Researcher: The target is a fimbrial protein from Enterobacterales.

Target sequence: MTSGKDWDIAFGNLERGDISATSGSEKTKDLTLTCTGTKAHDFSIKLNMTPTSWSTSQLATSNPDLGVQVTVDGVAAKLGDSFAMKVTGSGSKTLGFSVLRNPATKALDIATGDFSASGTLVVSEL

Starting binder: QRANGKIRLGIVYESKNPLWIAPDAPAAFLARTDDGDVVVIRFGEYTEEEERRYREAVAELERERQ

Backbone model:
């Protein structure tokens, strides 16, 4: 059985000349799991996201020259893999998202216009 | 010359048990763990009102266990 909810992460307008292949301004959001009772619960969180062709840690977007780097607690995460959370009471991980360009594409060659991406965090118990 | 973008991120809970969700919670949802506890899954920042709403939903789910 599955159930879920969607969240948006907005980057706003980005100037093409400012979009780096290696680093950029990171948007962060905390994933927090809080359990009733006193038991420890073990969760697995799968990054069910399609990577770009040039990086296993960047989410593919509708713009073929742009990816979204995904970090977990500041560390680049391999998309398709899972990370663990052991929760007694409450536990958190910080997810980071940065827009990066394909290193093979010059910044001024990036197509203009809106772009989007989607993905799923799949939470399950171990 | 600019690009404007966003990501839509879904968060789902996979469980062997029937799930209960409080879809009115704006930044979180609730599920039952395999052993019957309640987990609140939150993504992002919450207001004091949202925290109160989550606590009320948890209390309701805990009463249903009884």
């Amino acid at each position: 059985m599955t159930s879920g909810k969607d969240w948006d992460i907005a980057f706003g307008n980005l100037e093409r000349g400012d979009i780096s292949a290696t680093s950029g301004s990171e948007k962060t959001k905390d994933l927090t799991l809080t359990c009733t009772g006193t038991k420890a619960h073990d969760f697995s969180i799968k990054l069910n996201m399609t990577p770009t062709s040039w990086s296993t840690s960047q989410l593919a977007t509708s713009n073929p020259d742009l990816g979204v780097q995904v970090t977990v607690d500041g560390v680049a995460a391999k998309l398709g893999d899972s990370f663990a959370m052991k929760v007694t009471g409450s536990g958190s991980k910080t997810l980071g998202f940065s827009v990066l360009r394909n290193p093979a594409t010059k910044a001024l060659d990036i197509a203009t216009g809106d772009f989007s991406a989607s993905g799923t965090l799949v939470v399950s118990e171990l | 010359q600019r690009a404007n973008g966003k990501i839509r991120l879904g968060i789902v809970y996979e469980s062997k048990n029937p799930l209960w969700i409080a879809p009115d919670a704006p930044a979180a949802f609730l599920a039952r763990t395999d052993d019957g506890d309640v987990v609140v899954i939150r993504f992002g920042e919450y207001t004091e009102e949202e925290e109160r709403r989550y606590r009320e939903a948890v209390a309701e789910l805990e009463r249903e266990r009884q």

Modeller: All structures and effects on binding here are computed estimates, not measurements.

Researcher: If we change the binder's Leu19 to Ala and Thr33 to Ala, does it hold the target any differently?

Modeller: Not really; predicted binding is about the same. Position 19 lets go of target Thr2 and Ser3, and position 33 now only grazes target His41 and Glu125. Those contacts seem dispensable. The starting sequence remains the working design.

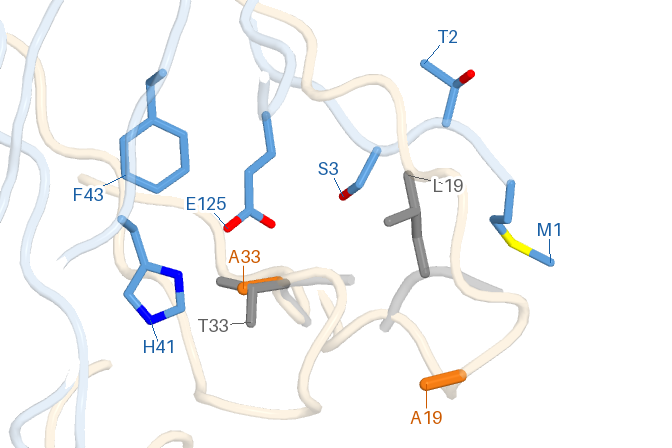
Leu19 to Ala and Thr33 to Ala, with old side chains gray, new ones orange, and target residues, including Thr2, Ser3, His41 and Glu125, blue. These views use one predicted model apiece and draw its polar contacts as dashes; a bond that most other predictions lack is treated as absent in the text.

Researcher: Can a mutant with Lys6 to Arg and Phe43 to Met out-bind the working design?

Modeller: No, a tie is predicted. Arg6 preserves the salt bridge to target Asp8. Met43 still meets target Trp7 but gives up hydrophobic neighbours, including target Ile9, Leu31 and Phe97. The contacts don't explain why that costs so little.

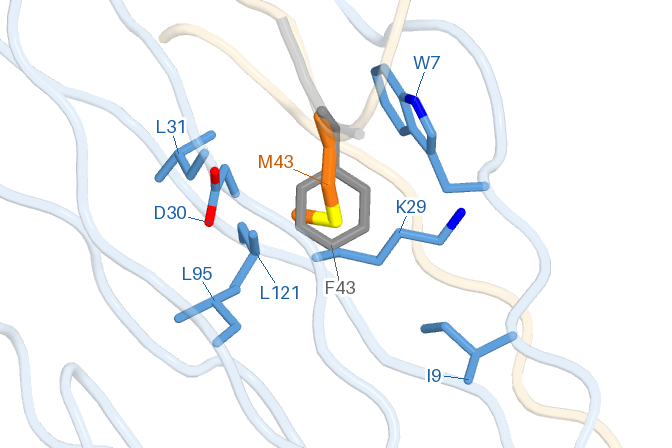
Phe43 to Met among target Trp7, Ile9, Leu31 and Leu95.

Researcher: Leu19 to Ala with Pro23 to Asp leaves binding about equal. True or false?

Modeller: True, as modelled. Ala19 again releases target Thr2 and Ser3, while Asp23 only brushes target Lys5, forming no steady salt bridge.

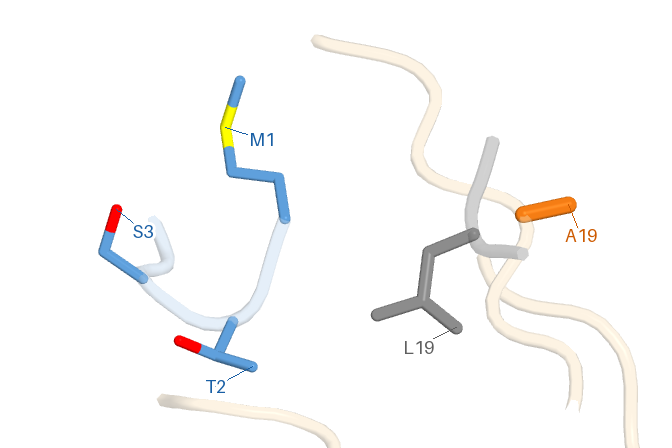
Leu19 to Ala beside target Met1, Thr2 and Ser3.

Researcher: Do Asn4 to Tyr and Gly44 to Lys alter the hold?

Modeller: Yes, it is predicted to weaken. Tyr4 trades a hydrogen bond to target Asn13 for a backbone one to target Asp114. Lys44 loses glycine's backbone pairing with target Asp30, and binder Phe43 loses its hydrogen bond to target Trp7. The loop may need glycine's flexibility, though either change could be responsible.

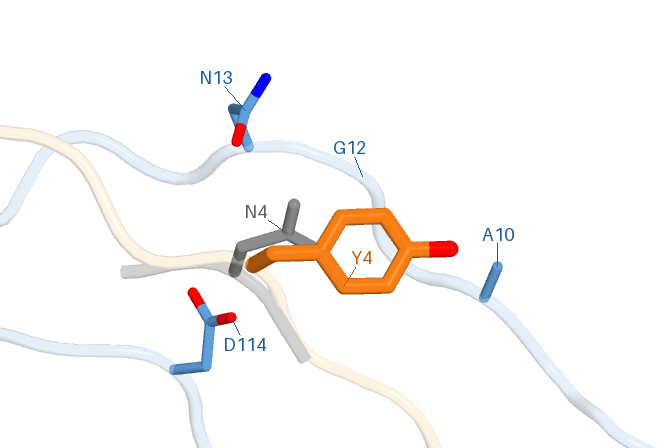
Asn4 to Tyr near target Gly12, Asn13 and Asp114.

Researcher: Can Asn4 to Leu with Ile11 to Thr beat the working design?

Modeller: No, they tie in the prediction. Leu4 gives up the hydrogen bond to target Asn13 but adds packing against target Asp114. The smaller Thr11 leaves target Trp7 while staying against target Leu121.

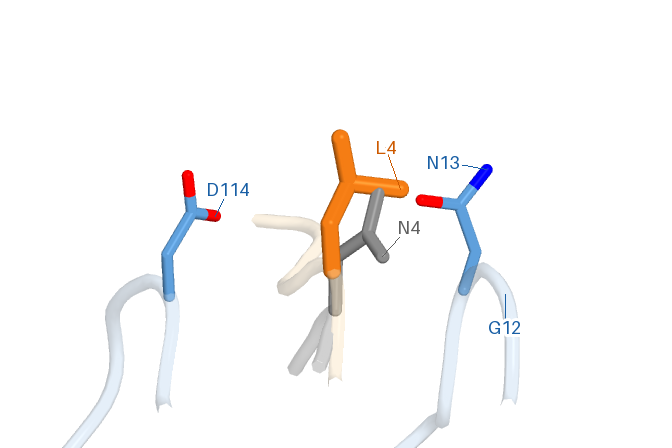
Asn4 to Leu near target Gly12, Asn13 and Asp114.

Researcher: A mutant with Ile11 to Asn and Glu14 to Leu binds about as well. True or false?

Modeller: True, by prediction. Asn11 keeps target Trp7 but loses target Leu121 and the backbone bond to target Lys5. Leu14 leaves target Thr2 yet still pairs with target Val123, a backbone interaction that needs no particular side chain.

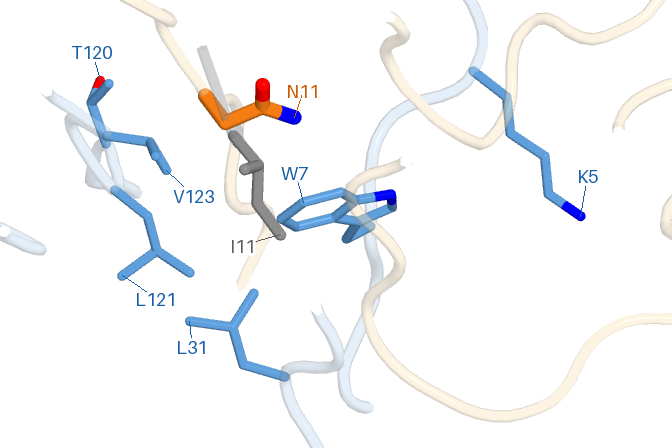
Ile11 to Asn beside target Lys5, Trp7 and Leu121.

Researcher: With Asn4 to Arg and Arg8 to Val, is the grip any different?

Modeller: Not really, as computed. Arg4 gains a salt bridge to target Asp114, while Val8 forfeits one to target Asp8. Both keep their backbone pairing, which may matter more than either bridge.

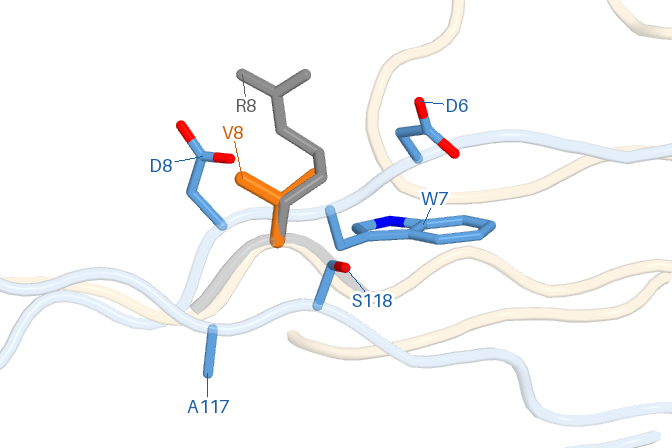
Arg8 to Val near target Asp6, Asp8 and Ala117.

Researcher: Can Ile11 to Val with Asp34 to Asn bind more tightly?

Modeller: No, it is expected to tie. Val11 still reaches target Trp7 and Leu121. Asn34 removes a negative charge beside target Glu125, but binder Phe29 loses target Lys5 and Trp7, possibly offsetting any relief.

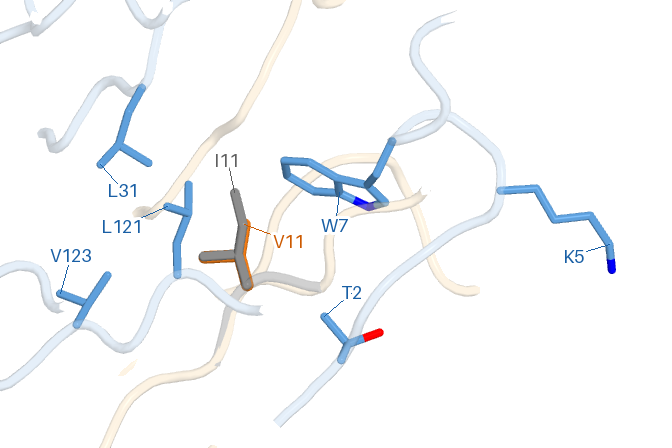
Ile11 to Val beside target Trp7 and Leu121.

Researcher: Val12 to Asn with Glu14 to Asp makes little difference. True or false?

Modeller: True, for predicted binding. Packing against target Thr2, Gly4 and Val122 falls away, but the backbone bonds to target Leu121 and Val123 survive and seem sufficient. The working design is still the starting one.

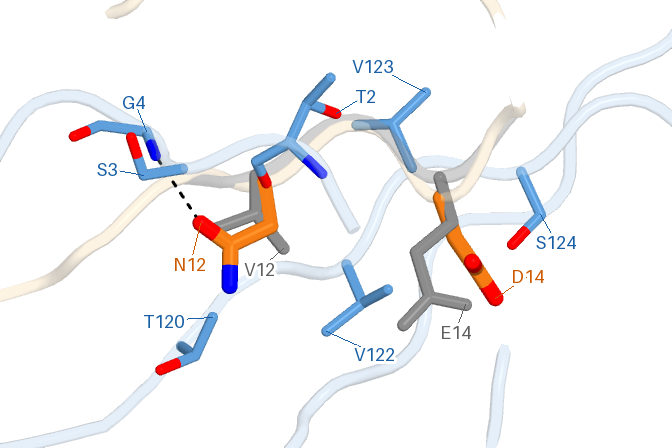
Val12 to Asn and Glu14 to Asp near target Ser3, Thr120 and Val122.

Researcher: If we change Ile7 to Leu and Asp37 to Arg, does the hold shift?

Modeller: Yes, it is predicted to strengthen, and both changes enter the working design. Leu7, in the first strand, keeps target Phe11, Phe97 and Ala117 and exchanges target Val68 for Ile9 and Ser118. Arg37, in the third strand, moves from target Thr36 and His41 to Gly37, while binder Glu62 gains a hydrogen bond to target Thr36. Leucine may fit its hydrophobic pocket better, but neither change is tested alone.

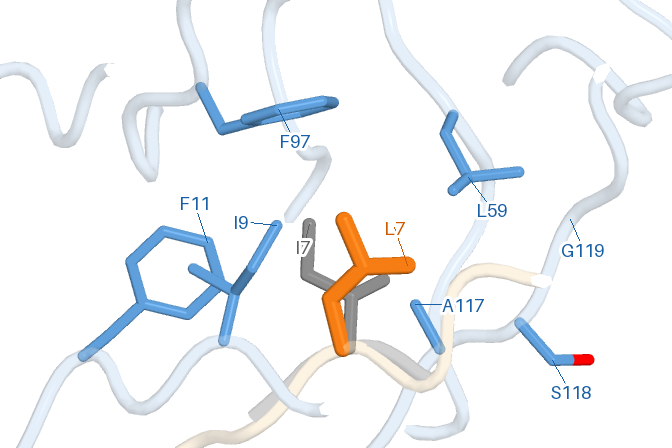
Ile7 to Leu among target Ile9, Phe11, Phe97 and Ala117.

Researcher: Can Leu19 to Arg with Val40 to Ala out-bind that design?

Modeller: No, it is predicted to fall short. Arg19 loses target Met1, Thr2 and Ser3, while Ala40 keeps its backbone bond to target Thr34. Losing Leu19's contacts is tolerated in the alanine mutants, so I suspect position 40, where valine favors a strand more than alanine does. Arginine's charge could also contribute.

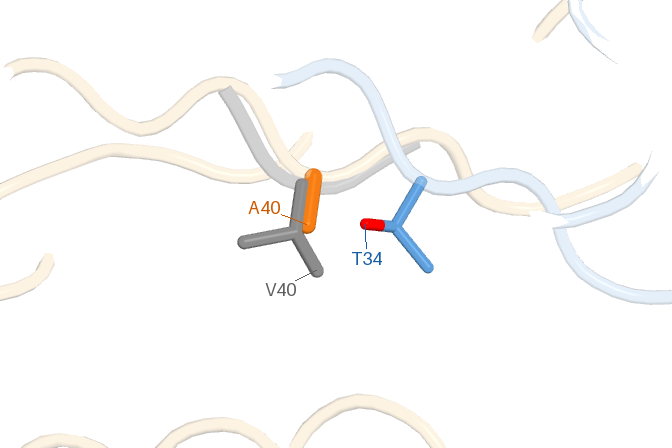
Val40 to Ala beside target Thr34.

Researcher: Ala3 to Val with Ala25 to Asp matches the working design. True or false?

Modeller: True, in modelled binding. Val3 adds packing against target Leu14, Leu66 and Thr112. Asp25 loses a backbone hydrogen bond to target Lys5, which binder Pro26 picks up. The extra packing brings no net gain in this pair.

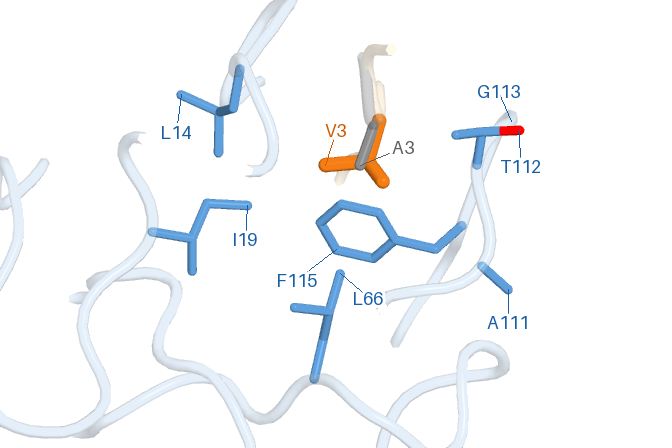
Ala3 to Val among target Leu14, Leu66, Thr112 and Phe115.

Researcher: Do Arg8 to Val and Ser15 to Gly affect the hold?

Modeller: Not appreciably, by prediction. The salt bridge to target Asp8 and the backbone bond to target Met1 both disappear. No new bridge compensates here, suggesting that Arg8's charge is expendable.

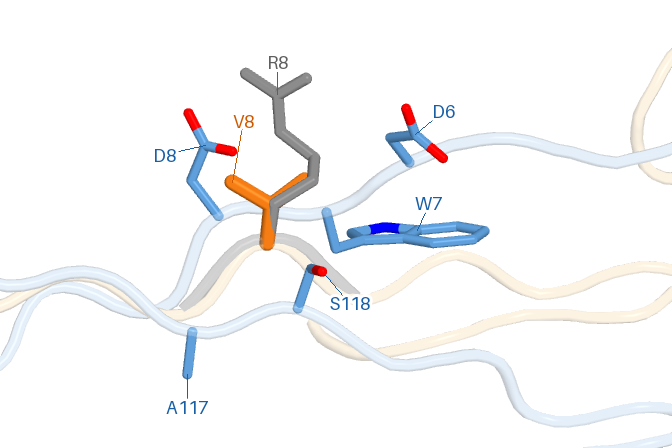
Arg8 to Val beside target Asp6, Trp7 and Asp8.

Researcher: Can Asn4 to Arg with Arg42 to Thr outdo the working design?

Modeller: Yes, it is predicted to bind better, and both changes carry forward. Arg4 lies against target Gly12 and Asn13, without asparagine's hydrogen bond or any salt bridge. Thr42 keeps only the backbone pairing with target Thr32, while binder Arg37 and Ile41 gain contact with target Thr36 and Val123, respectively. Strand-favoring threonine may steady the third strand, but the credit belongs to the pair.

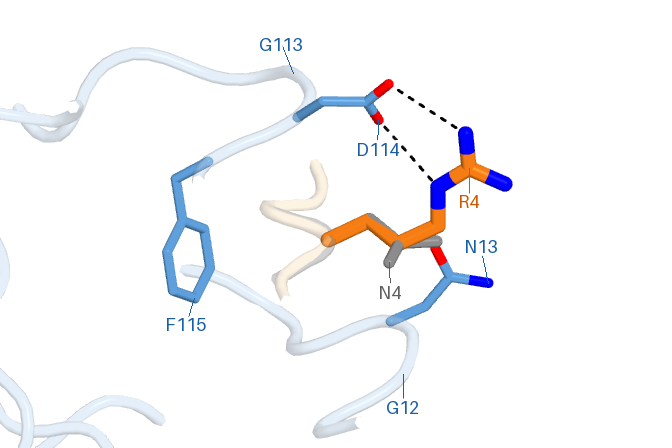
Asn4 to Arg near target Gly12, Asn13 and Asp114.

Researcher: Asn17 to Glu with Val40 to Asn binds about equally. True or false?

Modeller: False; predicted binding is far worse. Position 17 has no lasting target contact either way, and Asn40 still pairs with target Thr34, so the contacts offer no explanation. Asparagine, like alanine, suits strands less than valine, which again hints at position 40, although Glu17 is not cleared.

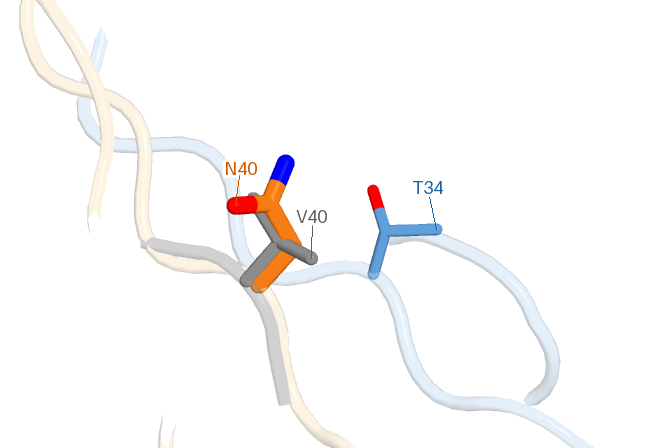
Val40 to Asn beside target Thr34.

Researcher: With Ile11 to Arg and Val12 to Asp, does the binder hold differently?

Modeller: Yes, its predicted hold is far weaker. Arg11 still touches target Trp7 but loses target Leu121 and the backbone-to-backbone bond with target Lys5. Asp12 keeps its strand pairing and exchanges target Ser3 for Met1. A long, charged side chain in position 11's hydrophobic site seems the likelier problem.

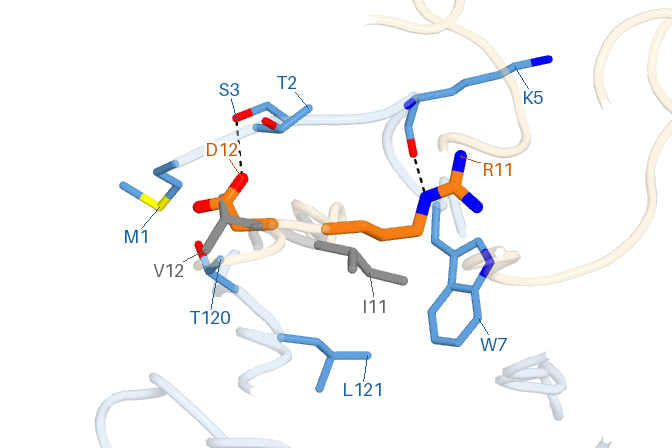
Ile11 to Arg and Val12 to Asp near target Lys5, Trp7, Thr120 and Leu121.

Researcher: Can Val12 to Asp with Tyr54 to Phe out-bind the working design?

Modeller: Yes, according to the prediction, and both are kept. Asp12 retains target Ser3, Thr120 and Val122 and adds target Met1. Position 54, in the helix, makes no steady target contact before or after. The contacts don't reveal which change helps, but the result points further toward Arg11 as the previous mutant's trouble.

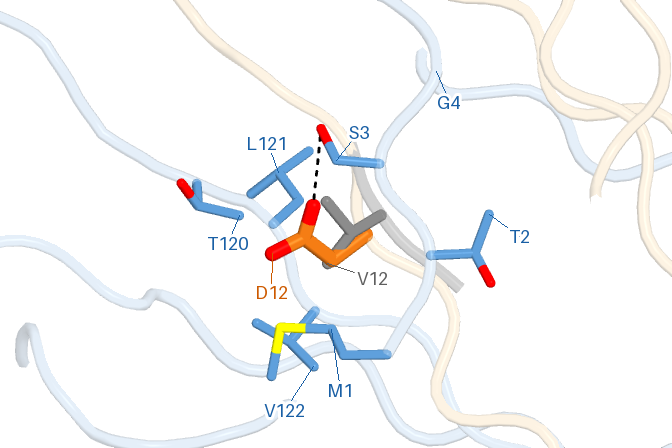
Val12 to Asp near target Met1, Ser3, Thr120 and Val122.

Researcher: Which design is best overall?

Modeller: That last one, carrying Leu7, Arg37, Arg4, Thr42, Asp12 and Phe54. It is predicted to bind far better than the start, with a confidently modelled interface.

Final binder: QRARGKLRLGIDYESKNPLWIAPDAPAAFLARTDDGRVVVITFGEYTEEEERRFREAVAELERERQ

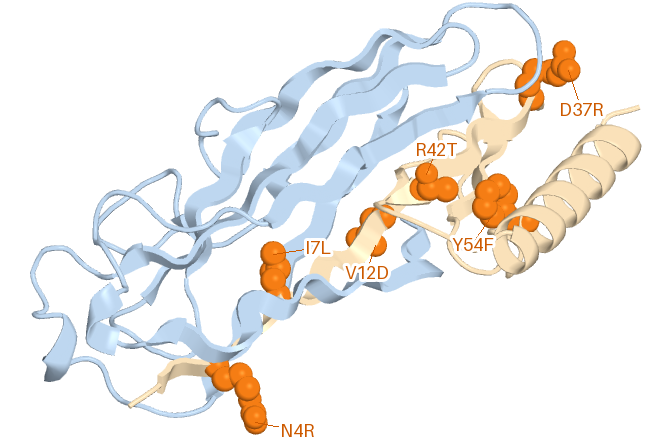
The final complex, with the target pale blue, the binder pale orange and side chains that differ from the start as orange spheres.

Researcher: What does this target want from a binder?

Modeller: The predictions favor a long binder strand paired on both sides, with the target's N-terminal stretch and with target Gly113 to Val123. Another binder strand pairs along target Asp30 to Thr36. Hydrophobic side chains at binder positions 7, 9, 11, 39, 41 and 43 meet the target's nonpolar residues, with leucine at 7 in the best design. Positions 4, 8, 12 and 14 accept varied chemistry while their backbone pairing persists, and individual salt bridges seem to matter little.

The predictions also favor keeping strand-forming Val40 and Thr42 and flexible Gly44. They argue against arginine at 11, where smaller neutral residues are tolerated, against weaker strand formers at 40, and against combining Tyr4 with Lys44. Each preference is inferred from paired changes.